# A nanobody against a SinR family protein

The surface this nanobody covers on its target, a bacterial SinR family protein, runs from helices bearing charged and aliphatic side chains to a strand and loop rich in aromatic rings. The binder's second and third complementarity-determining loops, CDR2 and CDR3, lie across it.

Target sequence: MGALLITYDLNKPGQNYEALYDKIKGLGSSWWHYLDSTWIVDTHLSPADTREQLRTVLDASDSLLILNITNDASDGWLEQDAWNWIKEHV

Starting binder: EVQLVESGGGVVQPGGSLRLSCAASGFTISSYNMYWYRQAAGIERELIAYILKDGSLIYVDSVKGRFTISRDNSENTMYLQMNSLRAEDTGLYYCARNNDIYYFGRGHNTPEYHWGQGTLVTVSS

The two are predicted to dock like this:
Amino acid sequence: MGALLITYDLNKPGQNYEALYDKIKGLGSSWWHYLDSTWIVDTHLSPADTREQLRTVLDASDSLLILNITNDASDGWLEQDAWNWIKEHV
Amino acid sequence: EVQLVESGGGVVQPGGSLRLSCAASGFTISSYNMYWYRQAAGIERELIAYILKDGSLIYVDSVKGRFTISRDNSENTMYLQMNSLRAEDTGLYYCARNNDIYYFGRGHNTPEYHWGQGTLVTVSS
Repeated sequence: MGALLITYDLNKPGQNYEALYDKIKGLGSSWWHYLDSTWIVDTHLSPADTREQLRTVLDASDSLLILNITNDASDGWLEQDAWNWIKEHV
Repeated sequence: EVQLVESGGGVVQPGGSLRLSCAASGFTISSYNMYWYRQAAGIERELIAYILKDGSLIYVDSVKGRFTISRDNSENTMYLQMNSLRAEDTGLYYCARNNDIYYFGRGHNTPEYHWGQGTLVTVSS
């Protein structure tokens, strides 16, 4: 089980995000969404497998980056609940 | 009341096959993401296969090409076809439904799954 950071830029404002959100939430056992375009998921999937799953809910003009962040150090300005999750799952 | 009942486990030789069933009641199986987990003695439960409500099928590397997840919506039942079984596949197999509430804002889930009691698979010569 590892942690993937998923981040994107969507080129079409007003897109229906429901399908994208539902797909991301299904990819792992736990999910984190405290930044508008950035998620962390706790999953067995590789970045490549994750990209393939997200292909069906993204447009060819969108940008997508997926990083394996398992056990990586982190810092920043977030709510305490966001940090609590990161400590438990990353 | 949501219930999940696994069946189909047994003793099988290496290279053999088994089909596990997960009968669901109290909800419509196709409306949820559904999962197969397994647990060997002394090890945490391991997620091995997904069937998402959009129909996507996902497998972890250790079972790719050997296991196939499926569902039969008319029987409200999910299946795991296990082929080319190995000794390391021995364990207790659970099906699971997540209980996550729909979420469109910021936050994280607290994962809660509905679990069955499991069905035992033993692969031994």

All structures and binding effects here come from computation, not measurement. Residues are numbered sequentially along each chain, not by an antibody scheme. Each design makes one change to the baseline, the best binder so far.

## CDR2 and the near end of CDR3

Predicted binding after p.Ile58Gln is sharply reduced. The binder's Ile58 rests against target Leu45 and Gln53, whereas the glutamine design cannot be docked reliably. A polar amide is probably a poor substitute for hydrocarbon beside a leucine.

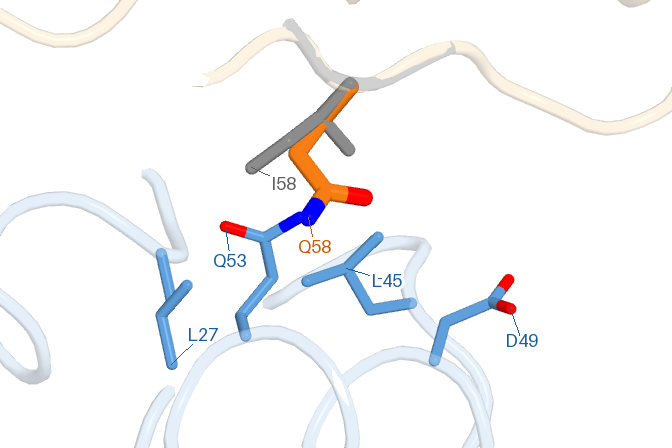
p.Ile58Gln laid onto the baseline pose, with the old side chain gray, the new one orange, and target Leu27, Leu45, Asp49 and Gln53 blue. These views use one predicted model apiece and draw its polar contacts as dashes; the text counts only contacts that most of the models share.

Judged against the baseline, p.Asp100Tyr confers diminished binding in the model. Asp100 in CDR3 only grazes target Trp31, yet tyrosine leaves the binder's placement uncertain. The ring may be too bulky, but so faint a contact explains little.

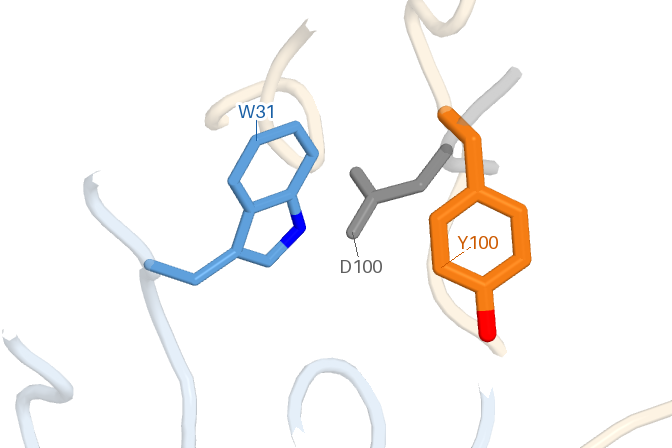
p.Asp100Tyr laid onto the baseline pose, beside target Trp31.

Consider p.Asp54Arg, which is expected to worsen binding greatly. Asp54 in CDR2 forms a salt bridge with target Lys23, and with arginine no dependable complex emerges. Reversing the charge plausibly turns attraction into repulsion. The starting binder remains the baseline.

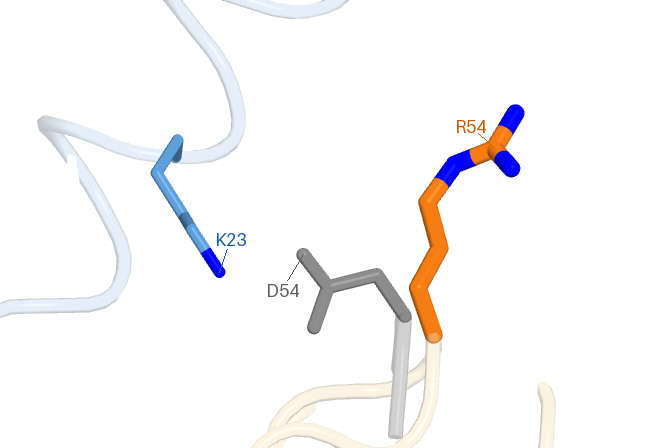
p.Asp54Arg laid onto the baseline pose, beside target Lys23.

## The middle of CDR3 and the helix-facing side of CDR2

The p.Gly105His substitution enhances predicted affinity and is carried forward. Gly105 in CDR3 offers only a backbone hydrogen bond to target His33. Histidine keeps it, leans on target Tyr21 and hydrogen-bonds to target Lys25, so a polar ring seems to suit this mixed aromatic and charged patch. Elsewhere, binder Tyr35 gains a hydrogen bond to the backbone of target Gly26 and binder Tyr50 meets target Leu45, while binder Tyr103 loses its backbone bond to target Lys25.

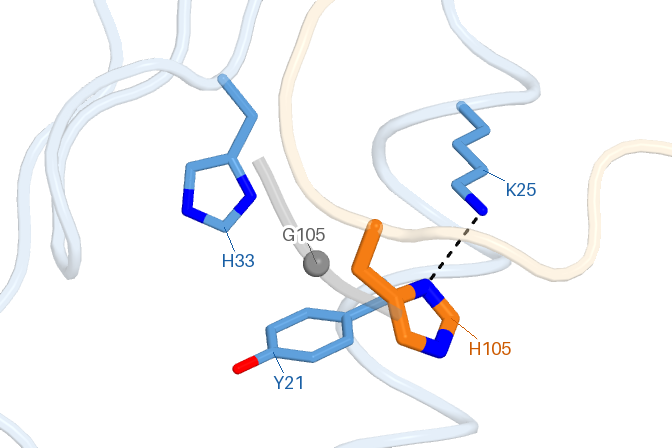
p.Gly105His with target Tyr21, Lys25 and His33.

Modelled binding after p.Ser56Glu is much reduced. The binder's Ser56 hydrogen-bonds to target Lys23 and Gln53; glutamate yields no trustworthy arrangement. An acid near a lysine looks attractive, but the longer side chain may not fit.

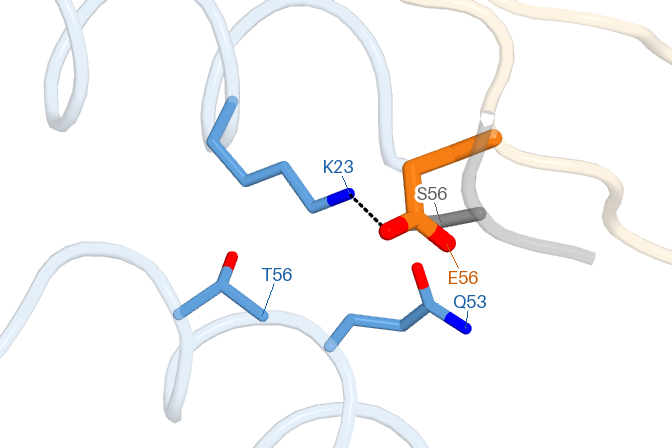
p.Ser56Glu with target Lys23, Gln53 and Thr56.

Against the same baseline, p.Ser56Met confers greatly diminished predicted binding. Methionine lacks the hydroxyl that serine offers those target residues, and the docking is again uncertain. Since charged and nonpolar replacements both suffer, the position probably needs something small and polar.

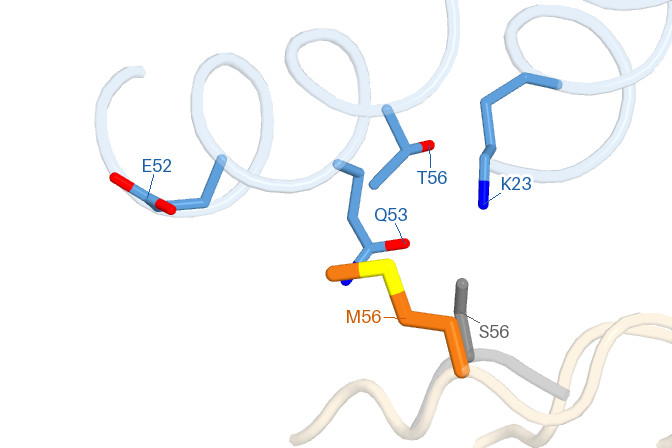
p.Ser56Met laid onto the baseline pose, near target Lys23, Glu52, Gln53 and Thr56.

Take p.His105Tyr, which tends to worsen computed binding. Tyrosine gives up histidine's contacts with target Tyr21 and Lys25 and merely brushes target His33, while binder Pro111 leaves target Ser29. Being aromatic is apparently not enough, and the larger ring may fit poorly.

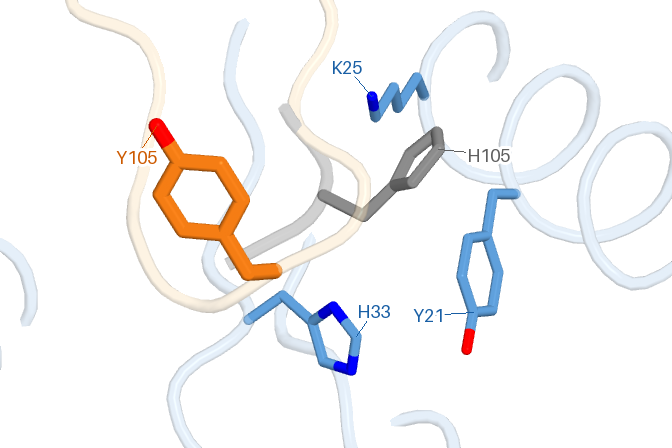
p.His105Tyr with target Tyr21, Lys25 and His33.

The p.His105Pro substitution reduces predicted affinity. The backbone bond to target His33 survives, but the contacts with target Tyr21 and Lys25 disappear. This suggests that histidine's advantage lies in its side chain.

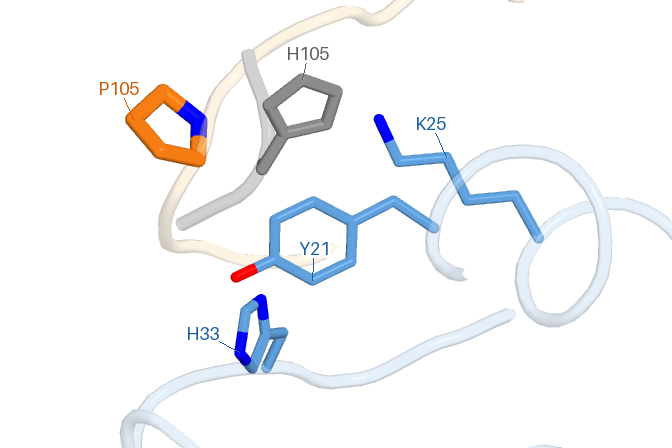
p.His105Pro with target Tyr21, Lys25 and His33.

Expected binding after p.Ile58Leu is far weaker. Isoleucine's fit against target Leu45 and Gln53 gives way to a complex the model cannot settle. Leucine is similarly hydrophobic but, like glutamine, lacks a branch next to the backbone, so shape probably matters beyond polarity alone.

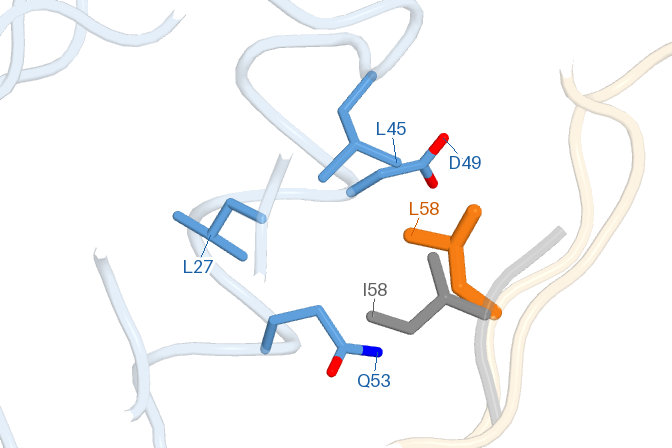
p.Ile58Leu with target Leu27, Leu45, Asp49 and Gln53.

Compared with the baseline, p.His105Gln confers weaker modelled binding. Glutamine retains the packing against target Tyr21 and the backbone bond to target His33, but not the hydrogen bond to target Lys25. A flexible amide seems only a partial stand-in for the compact ring, and His105 stays.

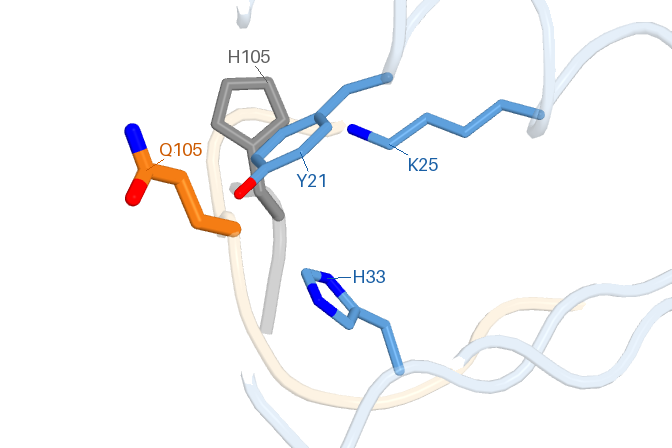
p.His105Gln with target Tyr21, Lys25 and His33.

## Around target Lys25, Trp31 and Gln53

Consider p.Tyr102Ser, which is predicted to improve binding and joins the baseline. Tyr102 in CDR3 lies against target Trp31 and bonds through its backbone to target Lys25. Serine gives up the packing but keeps that bond and adds a side-chain hydrogen bond to the lysine.

Further along, binder Arg106 gains a hydrogen bond to the backbone of target His33, and binder Thr110 to target Ser30. Binder Asn109 trades its side-chain contacts with Ser30, and its side-chain bond to the target's Trp31 backbone, for a backbone bond to Ser30. The benefit may come from the new hydroxyl, the resettled loop or both.

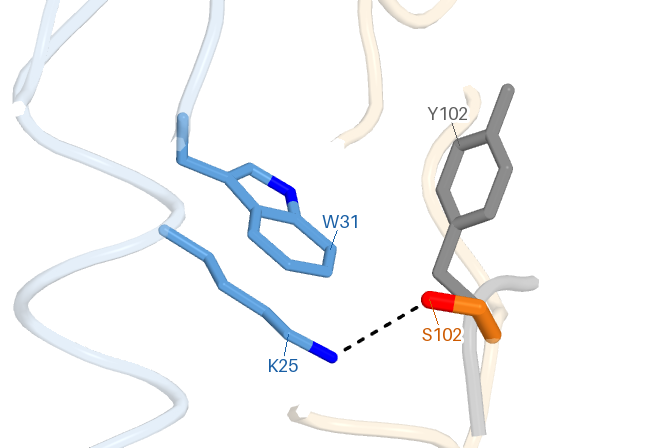
p.Tyr102Ser with target Lys25 and Trp31.

The p.Leu57Phe substitution lowers computed affinity. Leu57 in CDR2 scarcely reaches target Gln53, whereas phenylalanine bonds to it through the backbone. Binder Leu52 gains packing against target Lys23, and binder His105 loses packing against target Lys25. These contacts do not clearly explain the decline.

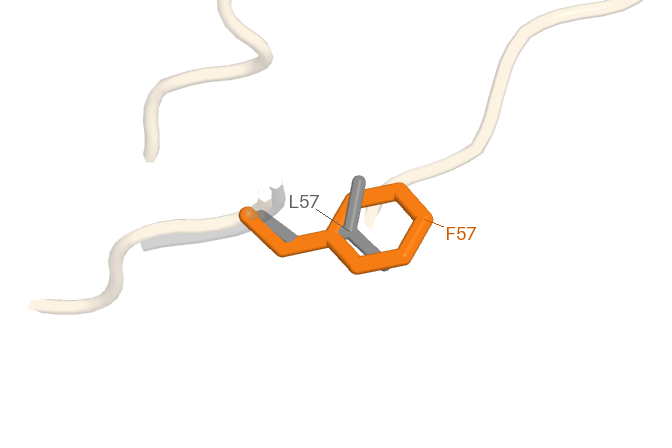
p.Leu57Phe, with no target residue near enough to be drawn.

Predicted binding after p.Tyr103Pro is improved, and this design becomes the baseline. Tyr103 in CDR3 has no lasting contact, and proline only skims target Lys25, so the effect is probably indirect: proline restricts the backbone and may position its neighbours. Binder Asp100 exchanges a hydrogen bond to target Trp31 for a salt bridge with Lys25. Binder His105 leaves that lysine, hydrogen-bonds through its side chain to target His33 and settles against target Trp39.

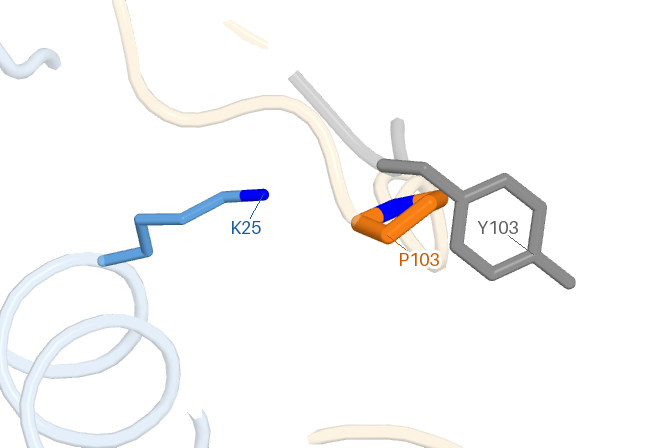
p.Tyr103Pro with target Lys25.

Judged against this baseline, p.Asp100Glu confers diminished predicted binding. Glutamate preserves the salt bridge to target Lys25, packs against that residue and hydrogen-bonds to target Trp31. However, binder His105 returns to Lys25, losing its side-chain contacts with target His33 and Trp39. The longer acid may gain locally at its neighbour's expense.

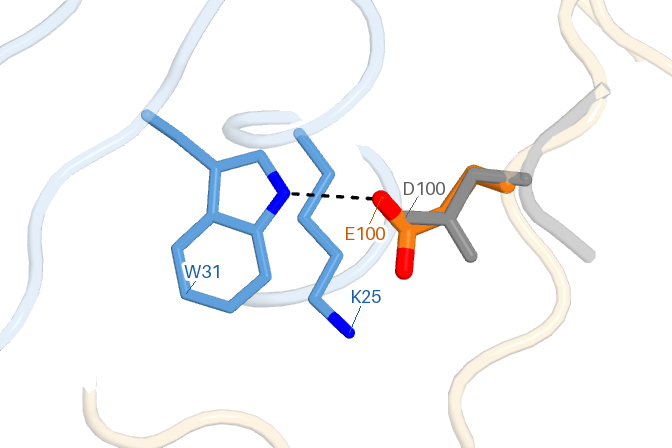
p.Asp100Glu with target Lys25 and Trp31.

Take p.Asn98Tyr, which is expected to worsen binding severely. Asn98 in CDR3 lies just within reach of target Lys25. Tyrosine instead hydrogen-bonds to target Trp31, as binder Asp100 now does, and binder His105 again swaps its side-chain bond to target His33 for Lys25. The ring may disturb the loop, although the contacts leave the size of the loss unexplained.

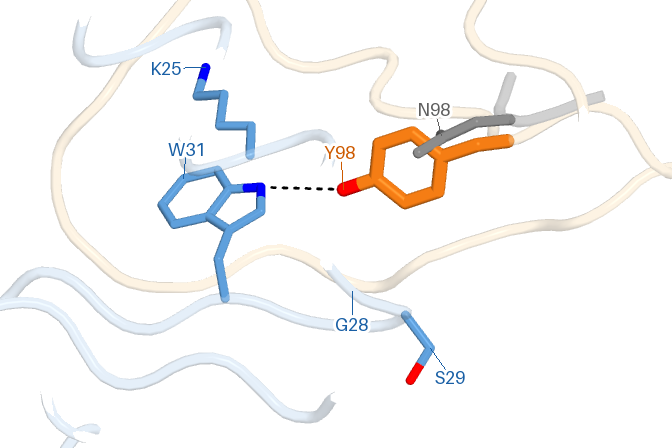
p.Asn98Tyr with target Lys25, Gly28, Ser29 and Trp31.

## CDR3 along the target's strand and aromatic loop

The p.His108Pro substitution greatly reduces modelled affinity. The binder's His108 hydrogen-bonds to target Tyr34 and nestles against target Tyr34, Asp81 and Trp85. Proline still touches the aromatic rings but loses the hydrogen bond and the Asp81 contact. Binder His105 also shifts its side chain from target His33 to Glu18 and Lys25. Both lost polarity and backbone strain could contribute.

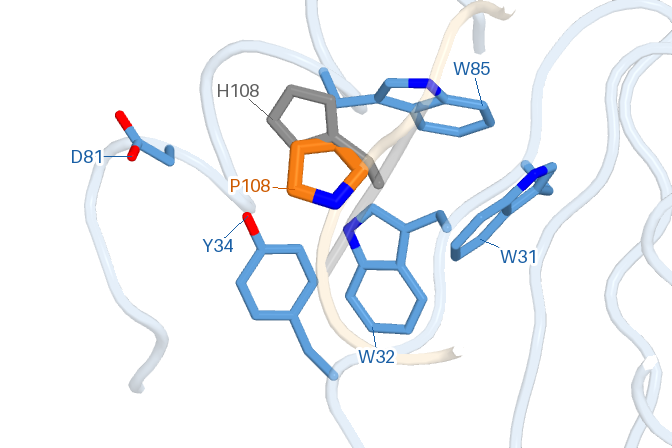
p.His108Pro with target Trp31, Trp32, Tyr34, Asp81 and Trp85.

Computed binding after p.Arg106Lys is essentially unchanged, and the baseline keeps arginine. Arg106 makes only glancing contact with target Trp31, His33, Tyr34 and Asp36, and lysine with Trp31 and His33. Binder His108 loses its packing against target Asp81 at no evident cost. This loosely engaged position seems to accept either positive side chain.

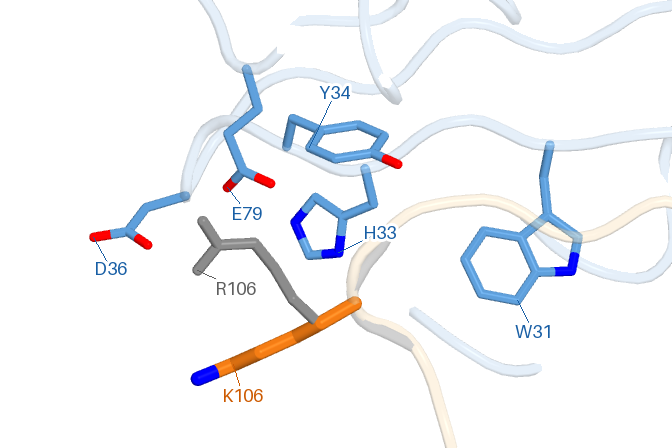
p.Arg106Lys with target Trp31, His33, Tyr34, Asp36 and Glu79.

Relative to the baseline, p.Thr110Lys confers much weaker predicted binding. The binder's Thr110 sits against target Ser30 and hydrogen-bonds to it, while lysine finds no stable partner. Among other shifts, binder Asn109 bonds to Ser30 through its side chain instead of its backbone. A short hydroxyl-bearing residue probably holds the loop to the strand better than a long, charged one.

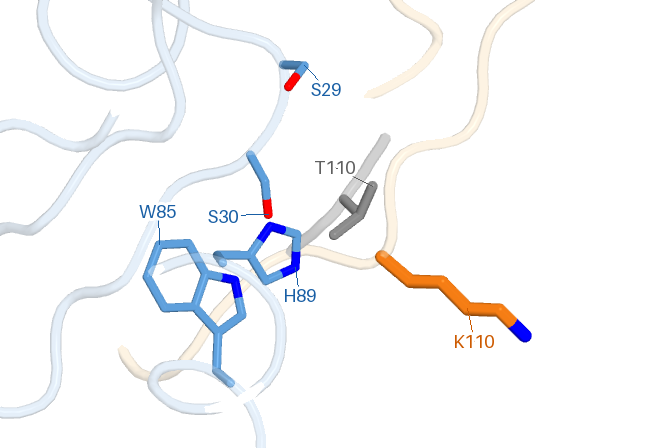
p.Thr110Lys with target Ser29, Ser30, Trp85 and His89.

## The whole interface

The best design is p.Tyr102Ser/p.Tyr103Pro/p.Gly105His. It is predicted to bind far better than the starting binder, and its interface is modelled with confidence.

Final binder: EVQLVESGGGVVQPGGSLRLSCAASGFTISSYNMYWYRQAAGIERELIAYILKDGSLIYVDSVKGRFTISRDNSENTMYLQMNSLRAEDTGLYYCARNNDISPFHRGHNTPEYHWGQGTLVTVSS

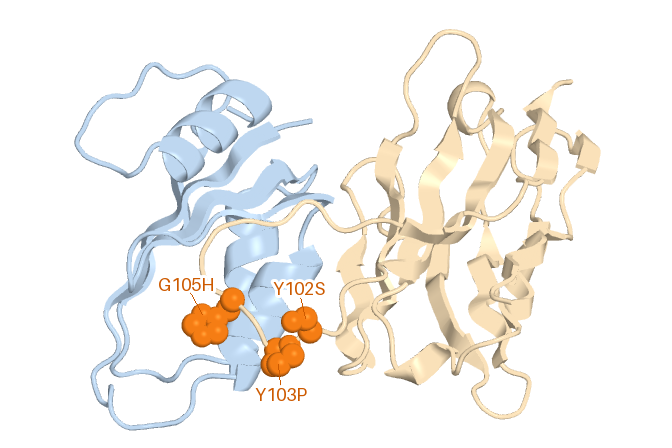
The final complex, with the target pale blue, the binder pale orange and the side chains changed by p.Tyr102Ser/p.Tyr103Pro/p.Gly105His as orange spheres.

In CDR2, the predictions favor an acid at 54 facing target Lys23, a small hydrogen-bonding residue at 56, and specifically isoleucine at 58 against target Leu45 and Gln53. In CDR3, they favor the short acid Asp100 and small Ser102 beside target Lys25, with proline at 103, probably to shape the loop. They also favor histidine at 105 among target Tyr21, His33 and Trp39, histidine at 108 against target Tyr34 and Trp85, and threonine at 110 beside target Ser30. Binder position 106 accepts arginine or lysine.

The predictions argue against reversing the binder's charge at 54, placing long side chains at 56 or 110, adding large rings at 57, 98, 100 or 105, and putting proline at 105 or 108. Even conservative changes, such as leucine at 58 or glutamate at 100, are expected to cost affinity.